The target is the bacterial cold shock protein CspC.

Target sequence: MTTGTVKWFNSTKGFGFIEPDNGGPDAFVHISAVERSGMREIVEGQKLSYDMERDNKSGKMSACNLQAA

Starting minibinder sequence: SAWKRRYIRLVRREYRLVKRIAPFVGRVGRRAARQARDILVYLRNPFVDEALAAHFLSAAEDIRRDHLAEVRRRAH

The two are predicted to dock like this:
Amino acid sequence: MTTGTVKWFNSTKGFGFIEPDNGGPDAFVHISAVERSGMREIVEGQKLSYDMERDNKSGKMSACNLQAA
Amino acid sequence: SAWKRRYIRLVRREYRLVKRIAPFVGRVGRRAARQARDILVYLRNPFVDEALAAHFLSAAEDIRRDHLAEVRRRAH
């Protein structure tokens, strides 16, 4: 479980980035993770808690389990 | 790998174009340049596969296209 702030989210392309509070590389977030977390949207500046997961066999790492922080 | 270097080069070109014209569109241009930069920086992440890299290039191209269209609208 990590916390961070949404850098930006492009709803047309269906992805964005979260800047981790603890530093390190930005976390990629896909719109499907937003929907699976029960959120309609996320916006720049929003503080979230989230986990990182390896997405399917492709090996992509992306944010999941998004919750308001 | 050769495919990742190619995508990085293509996205960097899109970012440079967006950054070059950003001053002419104010806040919209600065936001577009930031988004293109964030895509380019993340593309170097070892966890980015080719499918995601292609998606990133498409997004960067759209940002550049929309940014150019906005400049043209303001020029009249």

All structures and effects on binding described here are computed predictions, not measurements.

Round 1 tests H55D, and predicted binding is essentially unchanged. In the binder's third helix, His55 hydrogen-bonds to the backbone of target Lys13 and rests against Phe15, whereas aspartate keeps no steady contact. The histidine's interactions therefore seem to add little. The starting design remains the parent, the best design so far, on which each new variant is built.

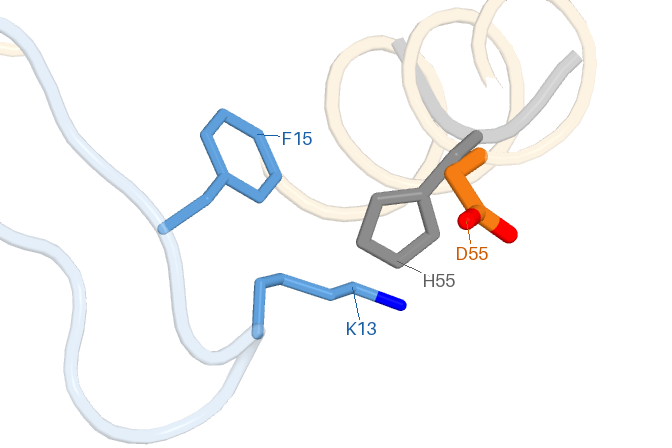
H55D beside target Lys13 and Phe15, with the old side chain in gray, the new one in orange and target residues in blue. Throughout, dashed lines are the polar contacts of just the one model drawn; some don't hold up in repeat predictions, and the text doesn't count them.

Round 2 makes L52Y, which is expected to reduce affinity greatly. Leu52, in helix 3, fits against target Phe28 and Lys60, and with tyrosine there the binder has no reliable placement. The larger, more rigid ring may not fit the space that leucine fills.

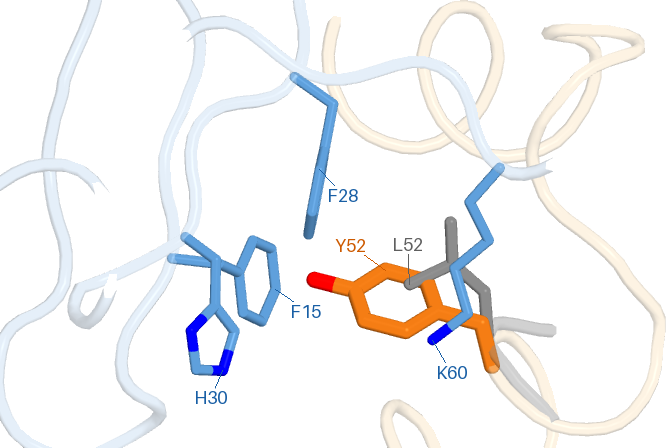
L52Y overlaid on the parent's pose, near target Phe15, Phe28, His30 and Lys60.

In round 3, R31K leaves the modelled interaction about as strong as before. Both arginine and lysine reach from helix 2 to form a salt bridge with target Glu44, so either positive group appears to serve. The parent keeps its arginine.

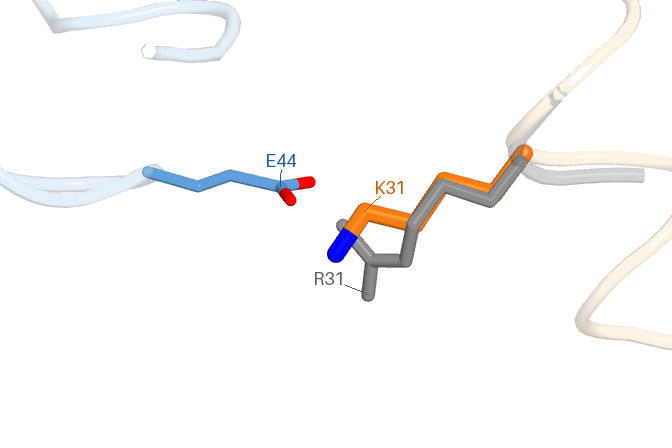
R31K beside target Glu44.

Round 4 introduces A2S, and the predicted effect is strongly negative. Ala2 lies at the start of helix 1 with no steady target contact, yet the variant yields no dependable complex. The contacts do not explain this result.

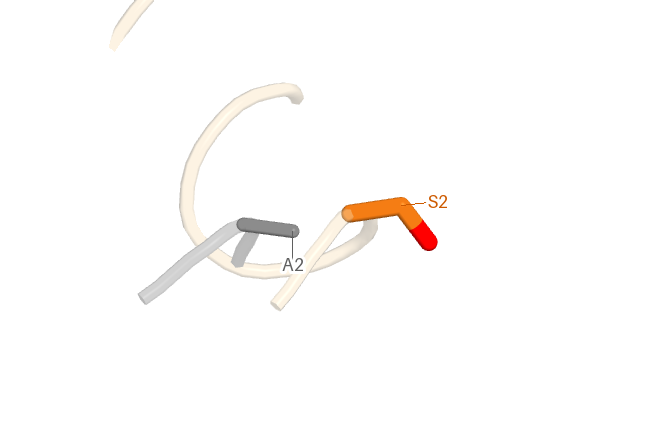
A2S overlaid on the parent's pose, with no target residue close enough to show.

Round 5 combines R34E/F47L/S58N and is predicted to bind far worse. In the parent, Arg34 of helix 2 pairs with target Glu44, loop residue Phe47 touches target Met61, and Ser58 of helix 3 hydrogen-bonds to target Lys13. The variant's binding mode is uncertain. Glutamate at position 34 could repel target Glu44, but the three changes cannot be judged separately.

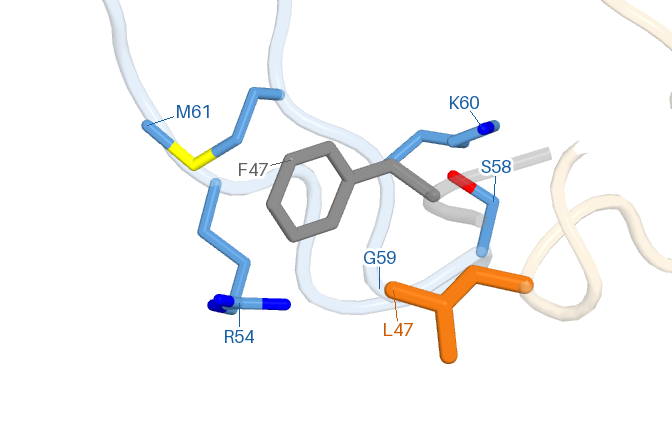
F47L near target Arg54, Ser58, Gly59, Lys60 and Met61.

Round 6, Q35R/D38T/H55L, comes out far behind in the prediction. The parent's Gln35 and Asp38, both in helix 2, lie against target Trp8, and Asp38 also hydrogen-bonds to that residue and forms a salt bridge with target Lys7. Threonine cannot supply this charge, while leucine gives up the hydrogen bonding of binder His55. With no convincing complex to inspect, the responsible change is unclear.

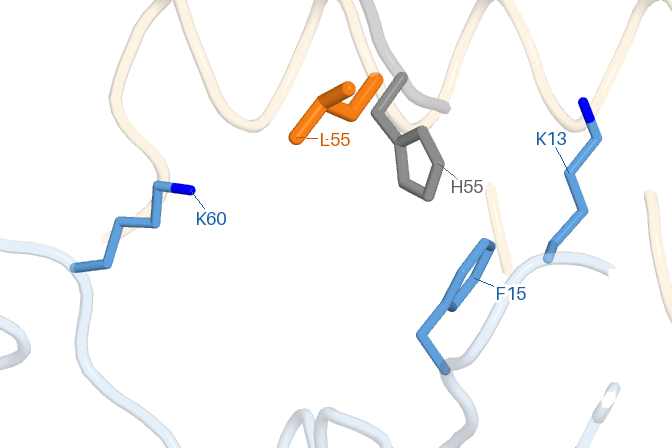
H55L overlaid on the parent's pose, near target Lys13, Phe15 and Lys60.

Round 7 takes H55L alone, which is expected to enhance affinity greatly. Leucine trades the hydrogen bond to the target backbone for packing against target Lys13 and Phe15. An aromatic ring and the hydrocarbon stem of a lysine plausibly suit a nonpolar neighbor better than histidine or aspartate. Nearby packing shifts too, with binder Asp38 replacing Phe56 against target Phe17. This variant becomes the parent, and it suggests that the loss in round 6 involves Q35R, D38T or both.

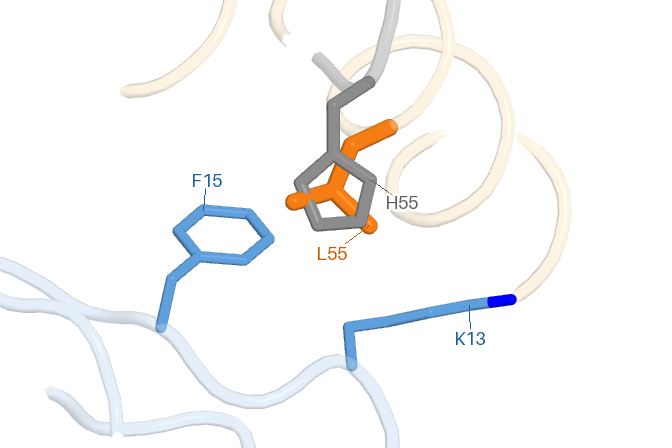
H55L beside target Lys13 and Phe15.

With Q35N/D38F/F47D in round 8, the modelled interaction gets weaker. Binder Asn35 still meets target Trp8. Phe38 lies against target Lys7 and Trp8 but cannot make aspartate's salt bridge or hydrogen bond, and Asp47 keeps the contact with target Lys60 while losing Gly59. Binder Ile39 also leaves target Phe15. The missing polar bonds are a plausible cause, though no change is isolated.

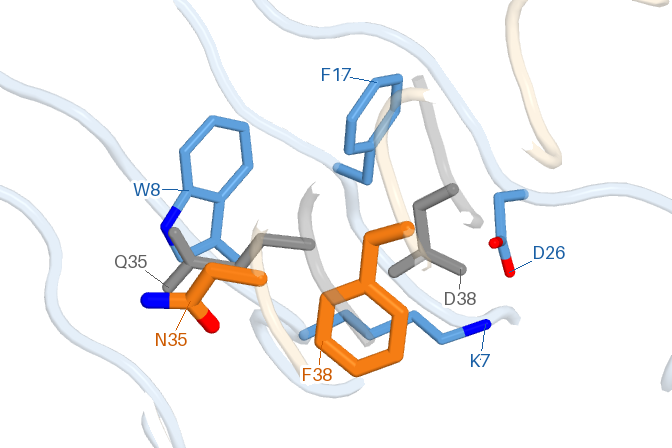
D38F and Q35N near target Lys7, Trp8, Phe17 and Asp26.

Round 9 makes I21L, and the predicted effect is positive. Neither side chain at this helix 1 position has a steady target contact, so the interface offers no direct explanation. Leucine generally favors helices more than the β-branched isoleucine and may support the binder's fold. The change is carried forward.

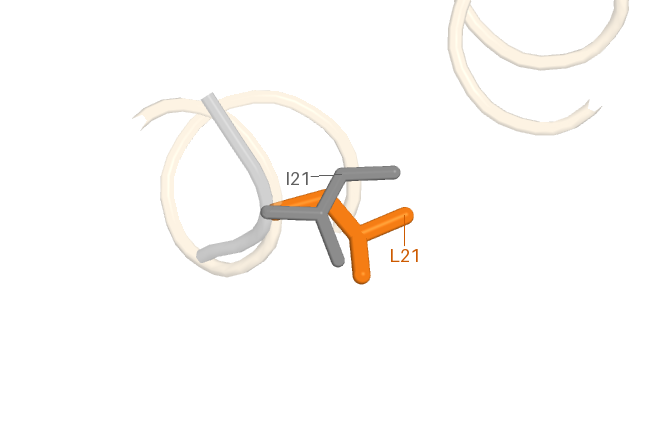
I21L, with no target residue close enough to show.

In round 10, P46Q is predicted to bind much worse. Pro46 sits in the loop between helices 2 and 3 without steadily touching the target, and the variant cannot be placed with confidence. No lost side-chain contact explains this, although removing proline's backbone constraint may alter the loop.

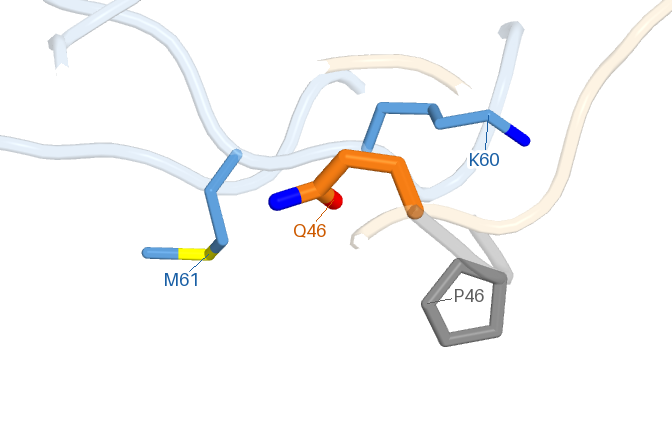
P46Q near target Lys60 and Met61.

Round 11 tests the neighboring change F47P, which is expected to reduce affinity sharply. In the current parent, Phe47 spreads across target Gly59, Lys60 and Met61, whereas proline only grazes target Ser58 and Lys60. Binder Tyr42 gains packing and Asn45 a backbone hydrogen bond, both with target Lys60, but these apparently do not compensate.

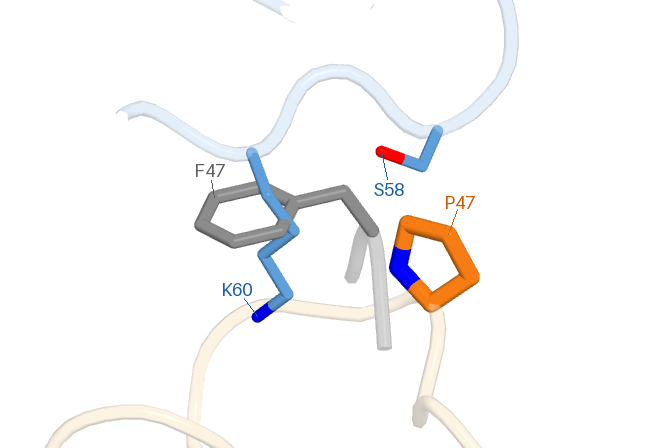
F47P near target Ser58 and Lys60, with the parent overlaid on the variant's pose.

Round 12 joins P46Q/F47P/H76Q and comes out far ahead in the prediction. Binder Gln46 now reaches target Pro25, and Pro47 settles against target Gly59. The gain comes although binder Arg34 loses its salt bridge to target Glu44 and binder Asp49 approaches the like charge of target Asp55.

Each loop change is unfavorable alone, but together they shift the proline by one position, which may give the loop a better-fitting shape. The terminal residue 76 has no steady contact before or after, though a contribution from H76Q cannot be excluded. All three changes pass into the new parent.

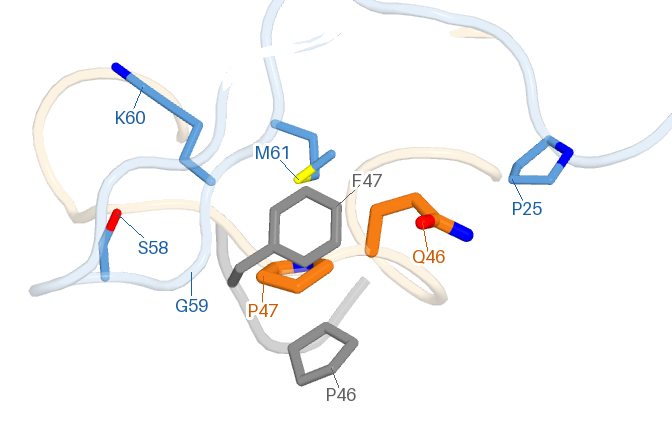
F47P and P46Q near target Pro25, Ser58, Gly59, Lys60 and Met61.

For R31I/D38T/F56R in round 13, the predicted effect is large and negative. The changes remove the charges that pair with target Glu44 and Lys7, and put arginine where Phe56 of helix 3 nestles among target Phe15, Phe17 and Phe28. No reliable complex emerges. Burying a charge among these rings is likely costly, but any of the changes could contribute.

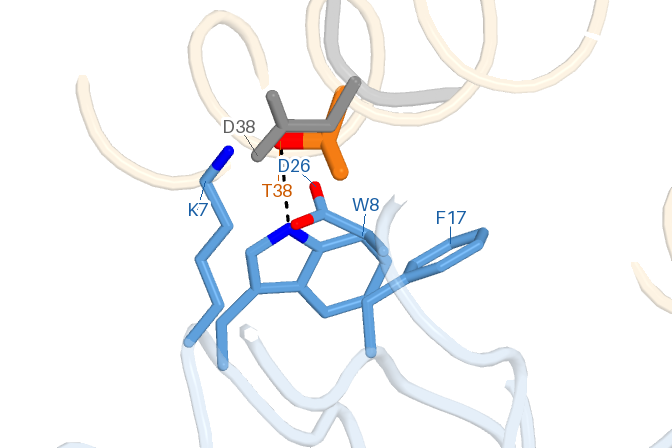
D38T near target Lys7, Trp8, Phe17 and Asp26.

Round 14 tries Y42M, which comes out about level in the prediction. Tyr42, in helix 2, contacts target Phe17 and Phe28 and hydrogen-bonds to the backbone of target Met61. Methionine lies against target Phe17 and Asp26. A sizeable side chain covering Phe17 may be enough, even without the hydrogen bond. Tyrosine stays in the parent.

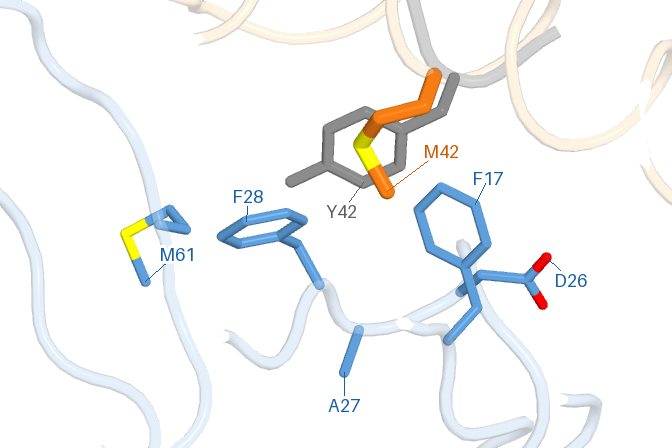
Y42M near target Phe17, Asp26, Ala27, Phe28 and Met61.

Round 15 introduces I39N/L52Q/A59R, and the modelled interaction gets much weaker. In the parent, Ile39 covers target Trp8 and Phe15, Leu52 meets target Phe28 and Lys60, and Ala59 sits against target Phe15. The variant has no well-defined placement. Polar or charged replacements probably match this aromatic surface poorly, though their individual costs are unknown.

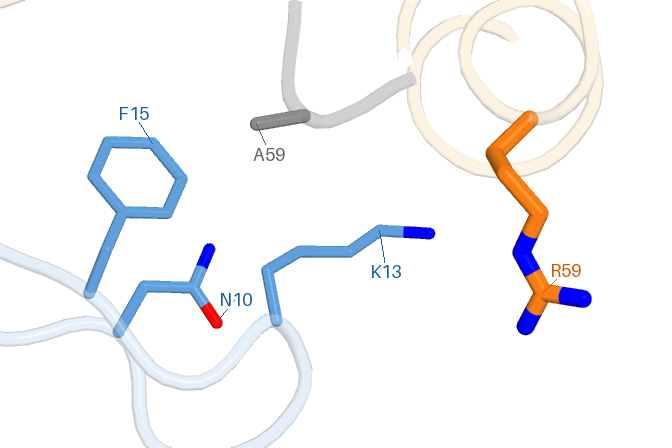
A59R overlaid on the parent's pose, near target Asn10, Lys13 and Phe15.

In round 16, R31S/P47E/D49Y is predicted to bind far worse. The parent's Arg31 and Asp49 form salt bridges with target Glu44 and Lys60, respectively, and its Pro47 touches target Gly59. Losing both charge pairs along with the loop's proline could explain why no trustworthy complex results, but the effects cannot be separated.

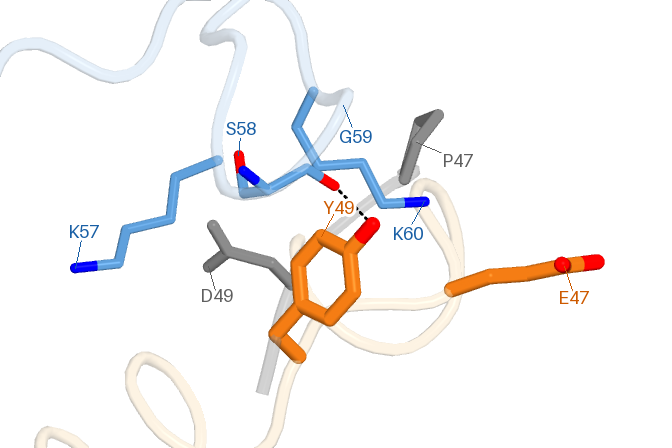
D49Y and P47E near target Lys57, Ser58, Gly59 and Lys60.

Round 17 makes D38S, which is expected to reduce affinity substantially. Serine preserves the hydrogen bond to target Trp8 and the packing against Trp8 and Phe17, but loses the salt bridge to target Lys7. Elsewhere, binder Arg34 bonds to the Lys7 backbone and takes over target Glu44 from Arg31, while binder Gln46 and Phe56 lose target Pro25 and Phe17, respectively. This single change suggests that the negative charge at position 38 matters, despite its closeness to target Asp26.

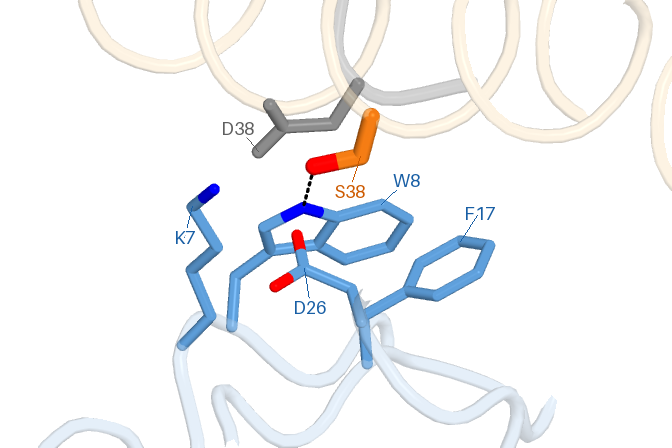
D38S near target Lys7, Trp8, Phe17 and Asp26.

Round 18, Q46L/L55E/F56N, falls far behind in the prediction. The parent's Leu55 and Phe56 together cover target Lys13, Phe15, Phe17 and Phe28, and its Gln46 meets target Pro25. The variant's position on the target is unresolved. Glutamate and asparagine would strip helix 3 of much of its nonpolar surface, a likely cause, although the loop change may also contribute.

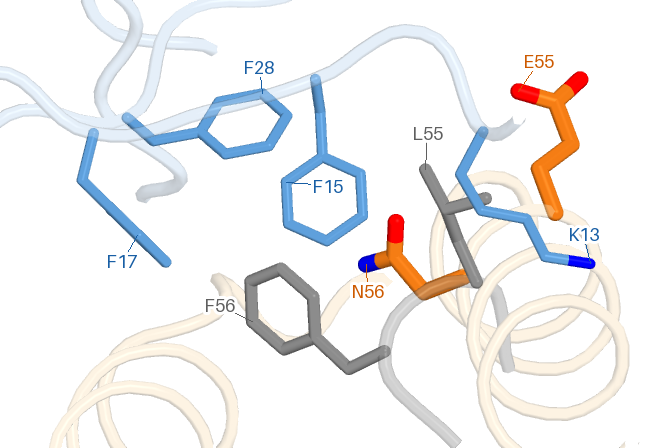
L55E and F56N overlaid on the parent's pose, near target Lys13, Phe15, Phe17 and Phe28.

Round 19 tests S58E, and the predicted effect is roughly neutral. The hydrogen bond from binder Ser58 to target Lys13 becomes a salt bridge, and binder Arg34 regains target Glu44. The new pairs may barely repay the cost of shedding water, and target Lys13 already has a partner in binder Asp62. The change is not kept.

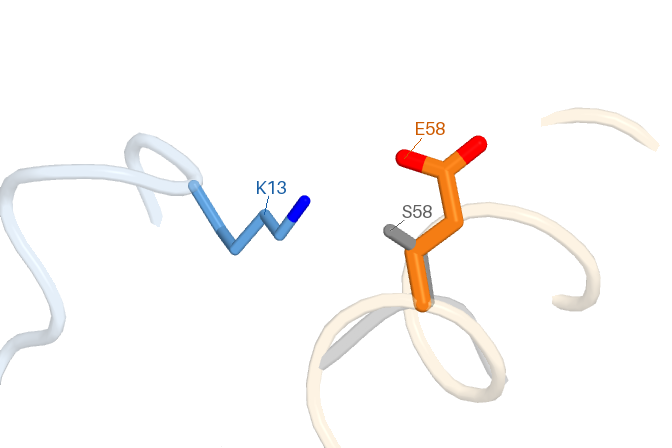
S58E beside target Lys13.

The best design overall is the round 12 variant, which carries I21L/P46Q/F47P/H55L/H76Q and is predicted to bind far better than the start.

Final sequence: SAWKRRYIRLVRREYRLVKRLAPFVGRVGRRAARQARDILVYLRNQPVDEALAALFLSAAEDIRRDHLAEVRRRAQ

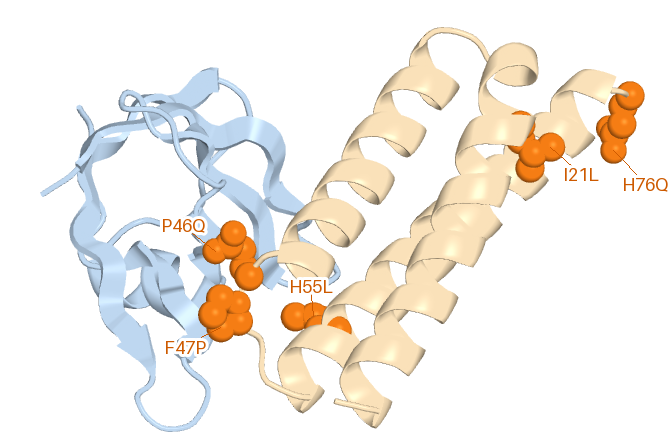
The final complex, with the target in pale blue, the binder in pale orange and side chains that differ from the start as orange spheres.

The predictions favor a binder that covers CspC's aromatic face, formed by Trp8, Phe15, Phe17 and Phe28, with largely nonpolar side chains from two helices. Binder Ile39, Tyr42, Leu52, Leu55, Phe56 and Ala59 supply this surface, with Gln35 alongside. Position 55 does best with leucine among the residues tried, position 52 prefers leucine to tyrosine, and position 42 accepts tyrosine or methionine.

Around that core, the models favor complementary charges, most clearly binder Asp38 against target Lys7. Either arginine or lysine at binder position 31 pairs with target Glu44, while binder Asp49 and Asp62 meet target Lys60 and Lys13, respectively. Binder position 58 takes serine or glutamate about equally well. The favored loop carries Gln46 and Pro47 together, as tested alongside Gln76, and away from the interface the predictions prefer Ala2 and Leu21.

The predictions argue against removing the charge of Asp38, making several core positions polar at once, or introducing either of the two loop changes alone.